# Designing a minibinder against a flagellar brake protein

A tryptophan on a strand of the target, a flagellar brake protein from Bacillaceae, offers a broad aromatic face to a binder. The starting design, a 67-residue minibinder, lays its second and third helices across that face, the nearby strands and a loop containing a proline. All structures and outcomes here reflect how a computational model sees the interface, and none comes from an experiment.

Target sequence: MIRIQRREYVRVDTTLDVAVHPLENEFLPFSAVTADISAGGAAILIPNSTQLSQDQELVIWFSLPFQDENIDYIKVEAKILRLIPAENVRFYKVPLQFKNIDELTRQKLIRFCFQQQIQMRRKGLMAE

Starting design: MTELQKEMKKEFEKLFKEAKPKVDGSDAKVLDKARAMFRKALKNGDSDEEVGKLLKIVVIMHGYPSQ

Predicted structure:
């Protein structure tokens, strides 16, 4: 029996600032925010006027604010999986799969996502 | 240009000058394009929000690499 091994990364619903540009000159660079992120991908919120499409490749620059006020920055290549109308109909929710991510960058994302998950759980346990 | 936009312009140009020599040629082209867009937005009288979105591009790219 052939087993397909999947790596599942913690995914957190957090808003991060990103800068987005094409690999080539297909569109103008823009800033956006995430809806969620993991070490394998993210979803970003993009105005519905955008002319992006499925399978299009992007470069995404993230700011990763950690609890000790340190901010790490990462740069990743990604592919658009699909464009989904968001609850705010002026936006698309655009899930992305990260491509060609190096190990250092992946480790930063893993640690950020775990830290965020722990922080969200502590807030829930100490809810007012 | 609003007072906030005057401050954003100072910050943008400072961060751009610091970031440009630290990136390779393809990233440098992205920075150049962001600068042109930022300057055009100021000239066109765009809102603080729109100008701020363009500033954010250079803020993020300037942070990488932060060393």
């Amino acid at each position: 029996m052939i087993r397909i091994q999947r790596r599942e990364y913690v995914r957190v619903d957090t808003t991060l600032d990103v800068a987005v540009h094409p690999l080539e000159n297909e569109f103008l660079p823009f800033s956006a925010v995430t809806a969620d992120i993991s070490a394998g991908g993210a979803a970003i919120l993009i105005p519905n006027s955008t002319q992006l499409s499925q399978d299009q490749e992007l470069v995404i620059w993230f700011s990763l604010p950690f609890q000790d006020e340190n901010i790490d920055y990462i740069k990743v290549e990604a592919k658009i999986l699909r464009l989904i109308p968001a609850e705010n109909v002026r936006f698309y929710k655009v899930p992305l799969q990260f491509k060609n991510i190096d190990e250092l960058t992946r480790q930063k994302l893993i640690r950020f996502c775990f830290q965020q998950q722990i922080q969200m759980r502590r807030k829930g346990l100490m809810a007012e | 240009m609003t007072e906030l936009q005057k401050e954003m312009k100072k910050e943008f140009e400072k961060l751009f000058k610091e970031a440009k020599p630290k990136v390779d040629g393809s990233d440098a082209k992205v920075l150049d394009k962001a600068r042109a867009m930022f300057r055009k937005a100021l000239k066109n009288g765009d809102s603080d929000e729109e100008v701020g979105k363009l500033l954010k591009i250079v803020v993020i790219m300037h942070g990488y690499p932060s060393q």

Each trial makes replacements in the reference, meaning the best binder design so far, and is compared with it.

## Positions 37 and 56 and the target's Asp17

Trial 1 combines M37L in helix 2 with K56M in helix 3, and predicted affinity falls sharply. Leucine keeps the old methionine's contacts with target Leu28 and Pro29. Binder Met56 still lies against target Asp17 and Ser31, but cannot form lysine's salt bridge to Asp17. That is the visible difference, though it is not established as the cause.

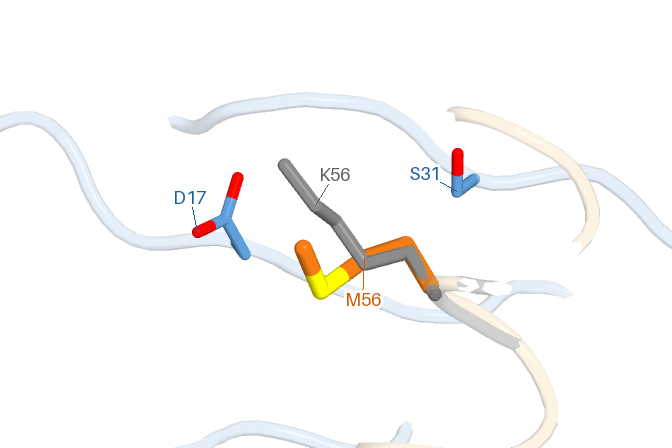
K56M beside target Asp17 and Ser31, with the old side chain in gray, the new one in orange and target residues in blue. Throughout, dashed lines are the polar contacts of just the one model drawn; a bond that most other predictions lack is treated as absent in the text.

Trial 2 pairs K14R with K56M and brings a large predicted loss. Binder Lys14, in helix 1, has no steady contact with the target, while K56M again removes the charge facing target Asp17. The variant cannot be placed reliably, so its contacts offer no explanation.

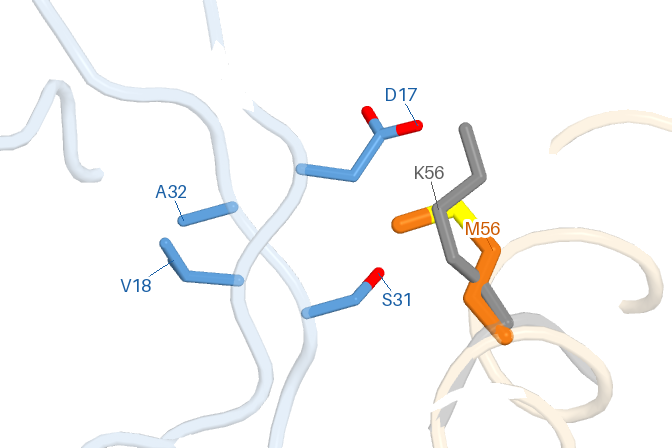
K56M, overlaid on the reference pose, near target Asp17, Val18, Ser31 and Ala32.

## Around the target's Pro29 loop

Trial 3, with K33P, M37K and I57Y, is predicted to impair binding severely. All three original binder residues touch target Pro29, and the variant has no dependable bound arrangement. Proline may disrupt helix 2, lysine brings charge to a nonpolar patch, and tyrosine may crowd target Pro29, Phe30 and Ser31. Any of these could contribute.

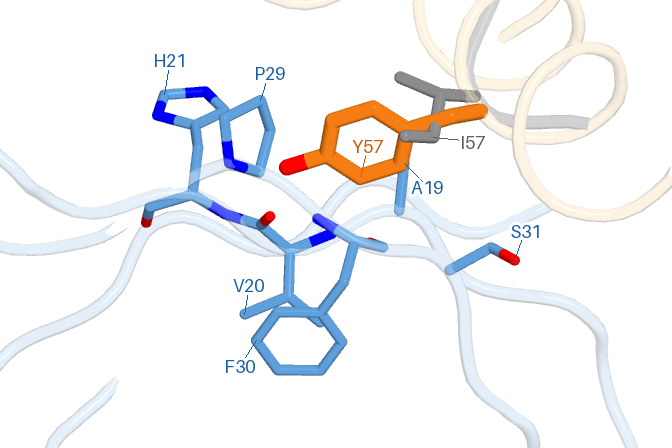
I57Y, overlaid on the reference pose, with target residues including Pro29, Phe30 and Ser31.

In trial 4, K33E, K53R and Y64V lower predicted affinity steeply. In the reference, binder Lys33 hydrogen-bonds to target Asn25, and binder Lys53 makes a backbone hydrogen bond with target Ser31. Binder Tyr64 covers target Trp61, Tyr73, Ile74 and Lys75, a surface that valine is probably too small to span. The variant's placement is uncertain, and the effects cannot be separated.

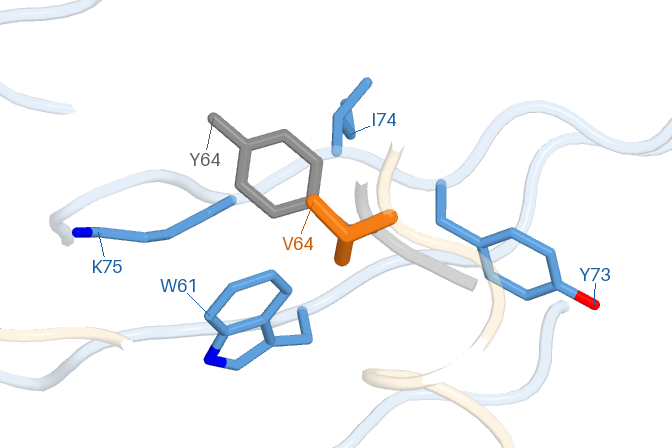
Y64V against target Trp61, Tyr73, Ile74 and Lys75.

Trial 5 makes K33E and A34E, with a large predicted loss. Binder Lys33 normally reaches target Asn25 and rests on Pro29, which binder Ala34 only grazes. No clear binding mode emerges, perhaps because adjacent negative charges suit this partly nonpolar loop poorly. The starting design remains the reference.

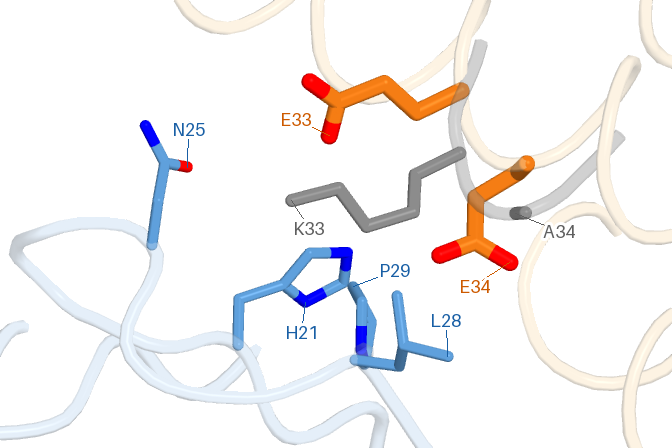
K33E and A34E near target His21, Asn25, Leu28 and Pro29.

## Helix 3 along the target's strands

Trial 6 introduces G25K and I60V, and predicted affinity rises. Binder position 25 makes no lasting contact before or after. At position 60, valine keeps isoleucine's contacts with target Asp17, Val18, Ala19 and Trp61, and adds Phe62. Binder Gln67 now rests against target Tyr73 and hydrogen-bonds to its backbone. The shorter side chain may let helix 3 settle closer, although I60V is not tested alone. This variant becomes the reference.

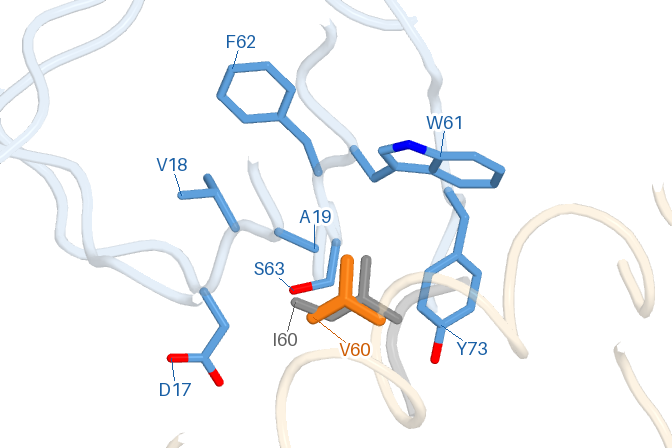
I60V among target residues including Asp17, Ala19, Trp61 and Phe62.

Trial 7 combines S26E, K56M and P65A for a predicted gain. Binder positions 26 and 65 have no steady target contact in either form, and Met56 stays against target Asp17 and Ser31 without the salt bridge. Elsewhere, binder Asp24 gains a salt bridge to target Lys75, and binder Val30 reaches target Trp61. Binder Lys33 trades a hydrogen bond with target Asn25 for one with His21, while binder Val60 leaves target Val18.

All three replacements are carried forward. K56M also appears in two large predicted losses, so its effect may depend on the surrounding sequence, or its companions may decide the result.

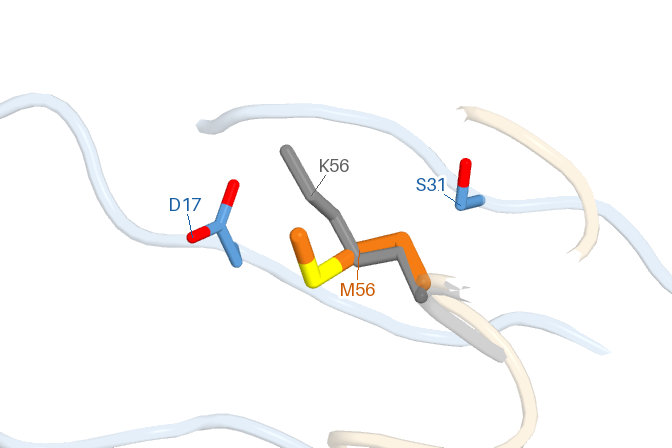
K56M next to target Asp17 and Ser31.

## The target's Trp61, Tyr73 and Lys75

With D27Y, Y64E and Q67L in trial 8, predicted affinity falls far below the reference. The complex is too uncertain to read, but the replacements remove likely useful chemistry: the charge that pairs binder Asp27 with target Lys75, the ring of binder Tyr64, and the amide of binder Gln67 beside target Tyr73.

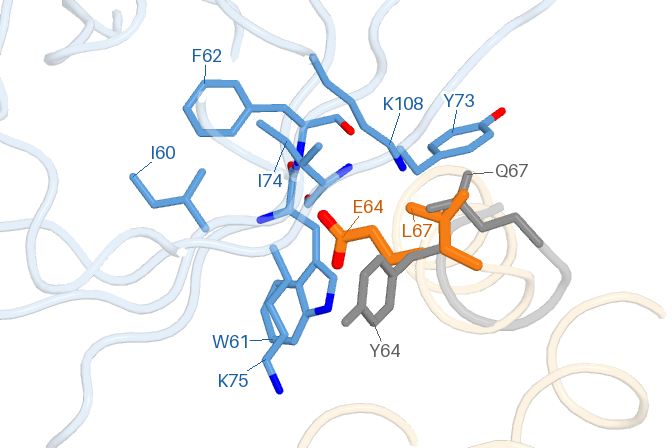
Y64E and Q67L, overlaid on the reference pose, with target residues including Trp61, Tyr73 and Lys75.

Trial 9, Y64D with Q67L, is also predicted to impair binding greatly. Even with binder Asp27 intact, no reliable placement results. A short, charged aspartate seems a poor substitute for a ring lying on target Trp61 and Tyr73, and leucine's side chain cannot hydrogen-bond to the target backbone. Their shares of the loss are unknown.

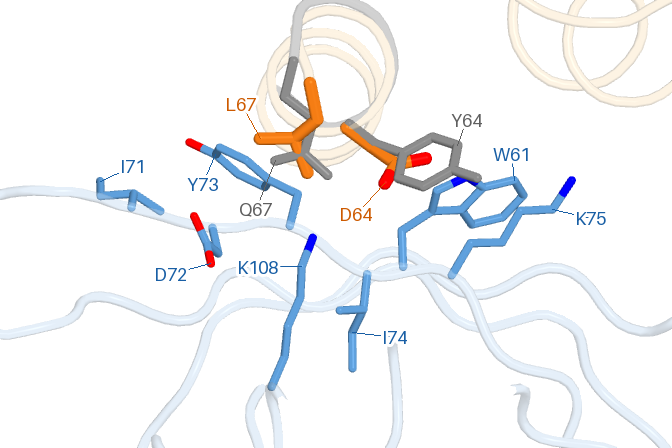
Y64D and Q67L, overlaid on the reference pose, near target Trp61, Tyr73, Ile74 and Lys75.

## Helix 2 against the target's His21, Leu28 and Pro29

Trial 10 makes L15K and M37L and is predicted to improve binding. Binder position 15, in helix 1, has no steady target contact either way. Leu37 of the binder meets target Leu28 and Pro29 as methionine does, and binder Lys33 regains its hydrogen bond to target Asn25. The less flexible leucine may steady this loop, but M37L is also part of the loss in trial 1, and L15K could contribute indirectly. Both replacements enter the reference.

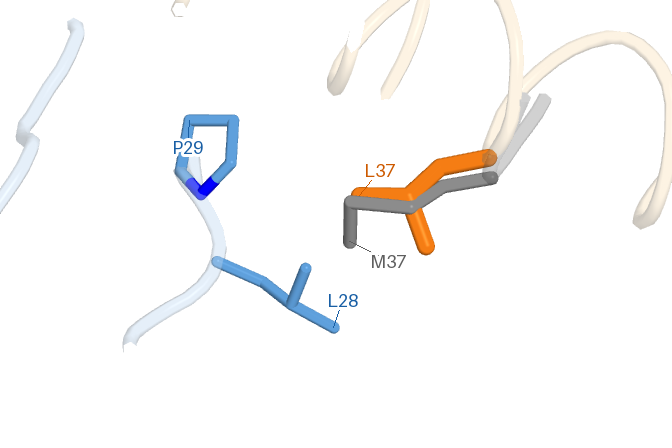
M37L against target Leu28 and Pro29.

Trial 11, L37A with M56K, leaves predicted affinity about the same. Alanine loses the contacts with target Leu28 and Pro29, while lysine restores the salt bridge to target Asp17. The effects may cancel, or both may be small. The reference keeps Leu37 and Met56.

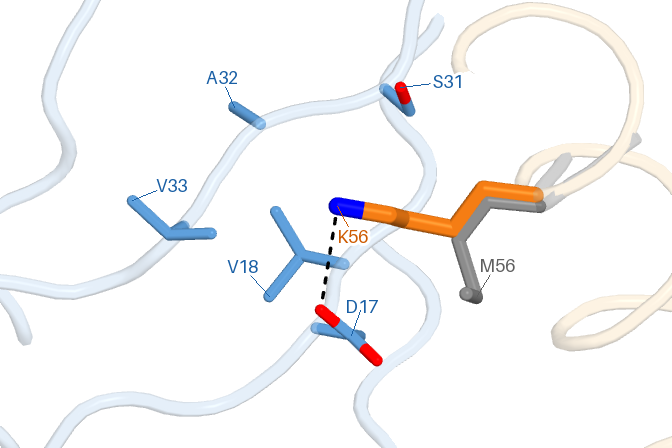
M56K with target residues including Asp17 and Ser31.

A large predicted loss follows V30H and L37M in trial 12. Binder His30 touches target His21 and Trp61 and hydrogen-bonds to His21, but gives up valine's contact with Pro29. Binder Met37 keeps the loop contacts, and binder Met61 gains one with target His21. However, binder Lys33 loses its hydrogen bonds to target His21 and the Asn25 backbone, and binder Asp24 loses its salt bridge to target Lys75. Since earlier references contain Met37, the bulkier histidine is the likelier cause.

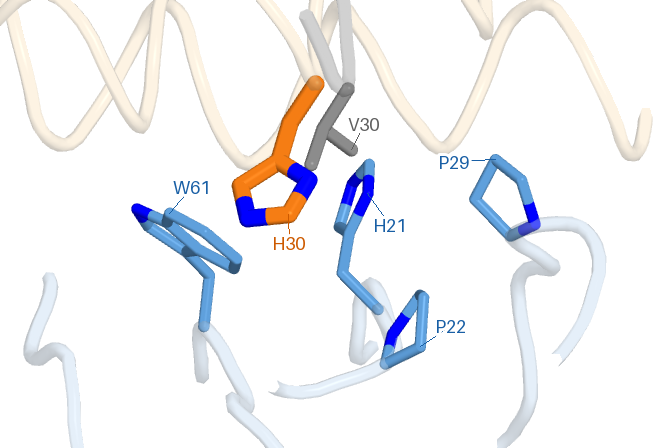
V30H among target His21, Pro22, Pro29 and Trp61.

Trial 13 brings V30F, L37Y and Q67I, and predicted affinity falls steeply. Binder Phe30 gains target Pro22 but loses Trp61, binder Tyr37 holds target Leu28 but not Pro29, and binder Ile67 touches target Tyr73 without a hydrogen bond. Binder Asp24 and Lys33 lose the same interactions as in trial 12, suggesting that a ring at position 30 shifts helix 2.

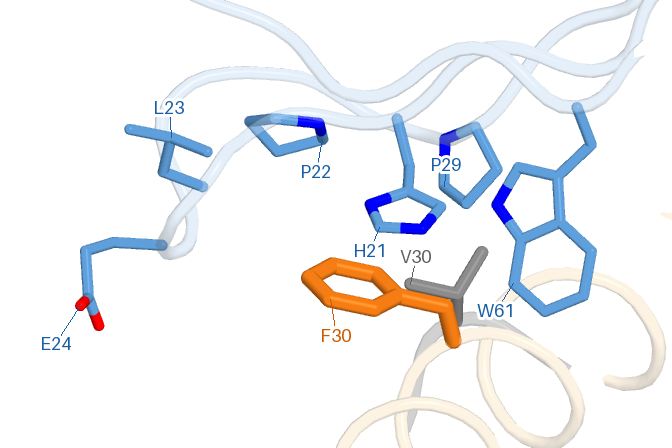
V30F with target residues including His21, Pro22, Pro29 and Trp61.

## The binder's contacts around target Trp61

Trial 14 pairs V60P with Q67I, giving a large predicted loss. Binder Pro60 retains target Trp61 but loses Asp17, Ala19 and Phe62, and binder Ile67 again lacks the hydrogen bond to target Tyr73. Binder Val30 also leaves target Trp61, and binder Lys33 loses its bonds to target His21 and the Asn25 backbone. Proline has no backbone NH to support a helix, so a distorted helix 3 could explain such widespread changes.

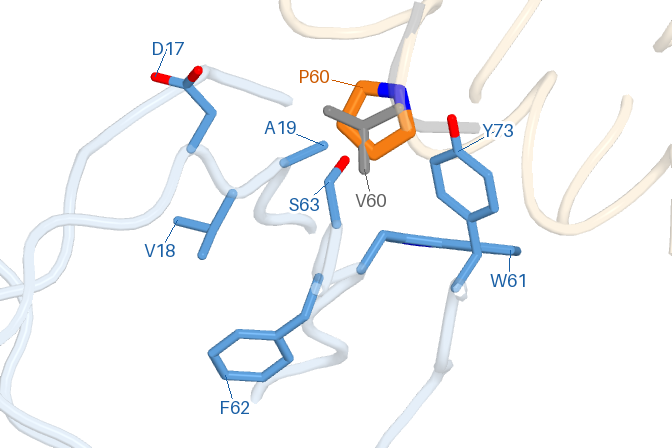
V60P near target residues including Asp17, Ala19, Trp61 and Phe62.

In trial 15, L37K, M56Y and Y64Q are predicted to impair binding severely. The variant has no trustworthy position on the target. It puts a charge where the reference meets target Leu28 and Pro29, adds bulk beside target Asp17 and Ser31, and removes the ring over target Trp61. None of these can be singled out.

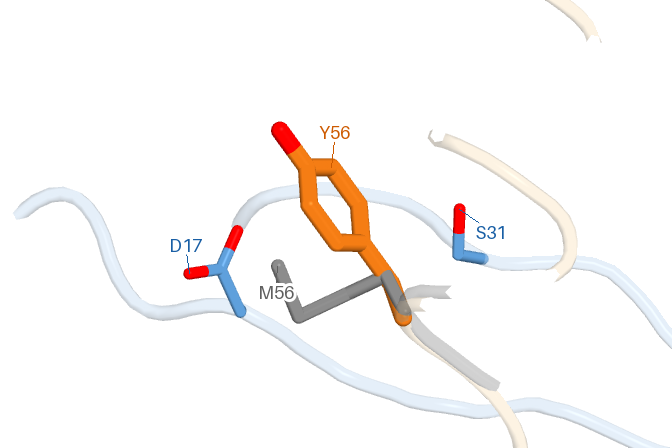
M56Y, overlaid on the reference pose, beside target Asp17 and Ser31.

Trial 16 makes D27N and G63S, and predicted affinity falls sharply. Binder Asp27 lies on target Trp61 and pairs with Lys75, while binder Gly63 only brushes target Tyr73. Asparagine preserves aspartate's size but not its charge, and serine adds a side chain where room may be limited. Without a well-defined complex, both explanations remain tentative.

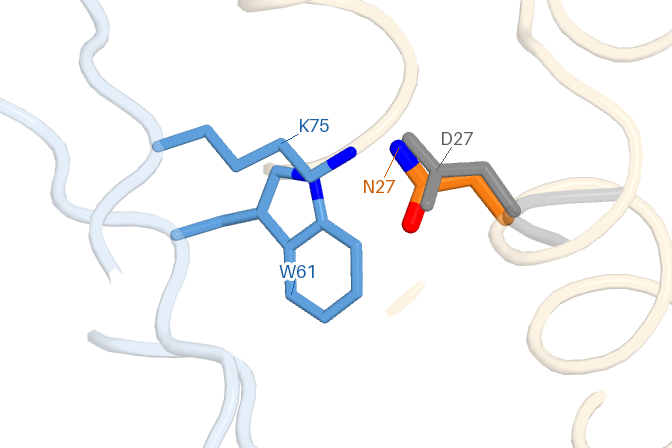
D27N, overlaid on the reference pose, beside target Trp61 and Lys75.

## The whole interface

The best design comes from trial 10. It carries L15K, G25K, S26E, M37L, K56M, I60V and P65A, with a confidently modelled interface and a large predicted gain over the start.

Final design: MTELQKEMKKEFEKKFKEAKPKVDKEDAKVLDKARALFRKALKNGDSDEEVGKLLMIVVVMHGYASQ

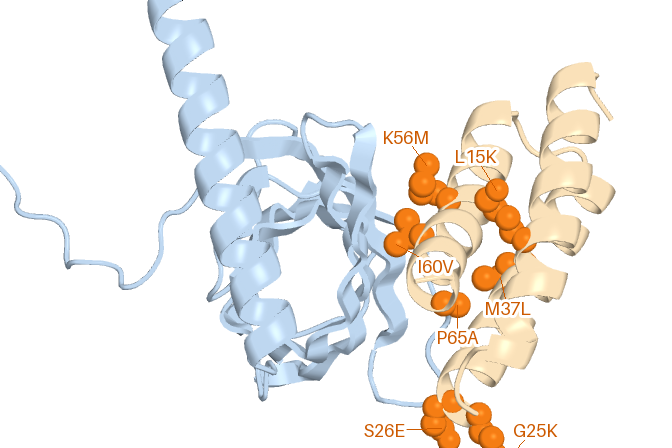
The final complex, with the target in pale blue, the binder in pale orange and side chains that differ from the start as orange spheres.

The predictions favor a binder with compact nonpolar side chains at its center: Val30 against target His21, Pro29 and Trp61, and Val60 against target Ala19, Trp61 and Phe62. Binder Leu37 and Ile57 cover the target's Pro29 region, while binder Met61 and the aromatic Tyr64 cover target Trp61.

Around this center, they favor acidic binder residues at 24 and 27 for target Lys75, a lysine at 33 for target His21 and Asn25, and a glutamine at 67 for the backbone of target Tyr73. Binder position 56 can hold methionine or lysine, depending on context, so a salt bridge to target Asp17 appears optional.

They disfavor rings at binder position 30, proline in the contacting helices, acid at 33, lysine at 37, and loss of the charge at 27 or the ring at 64. Every trial combines replacements, so these preferences are inferred from the overall pattern.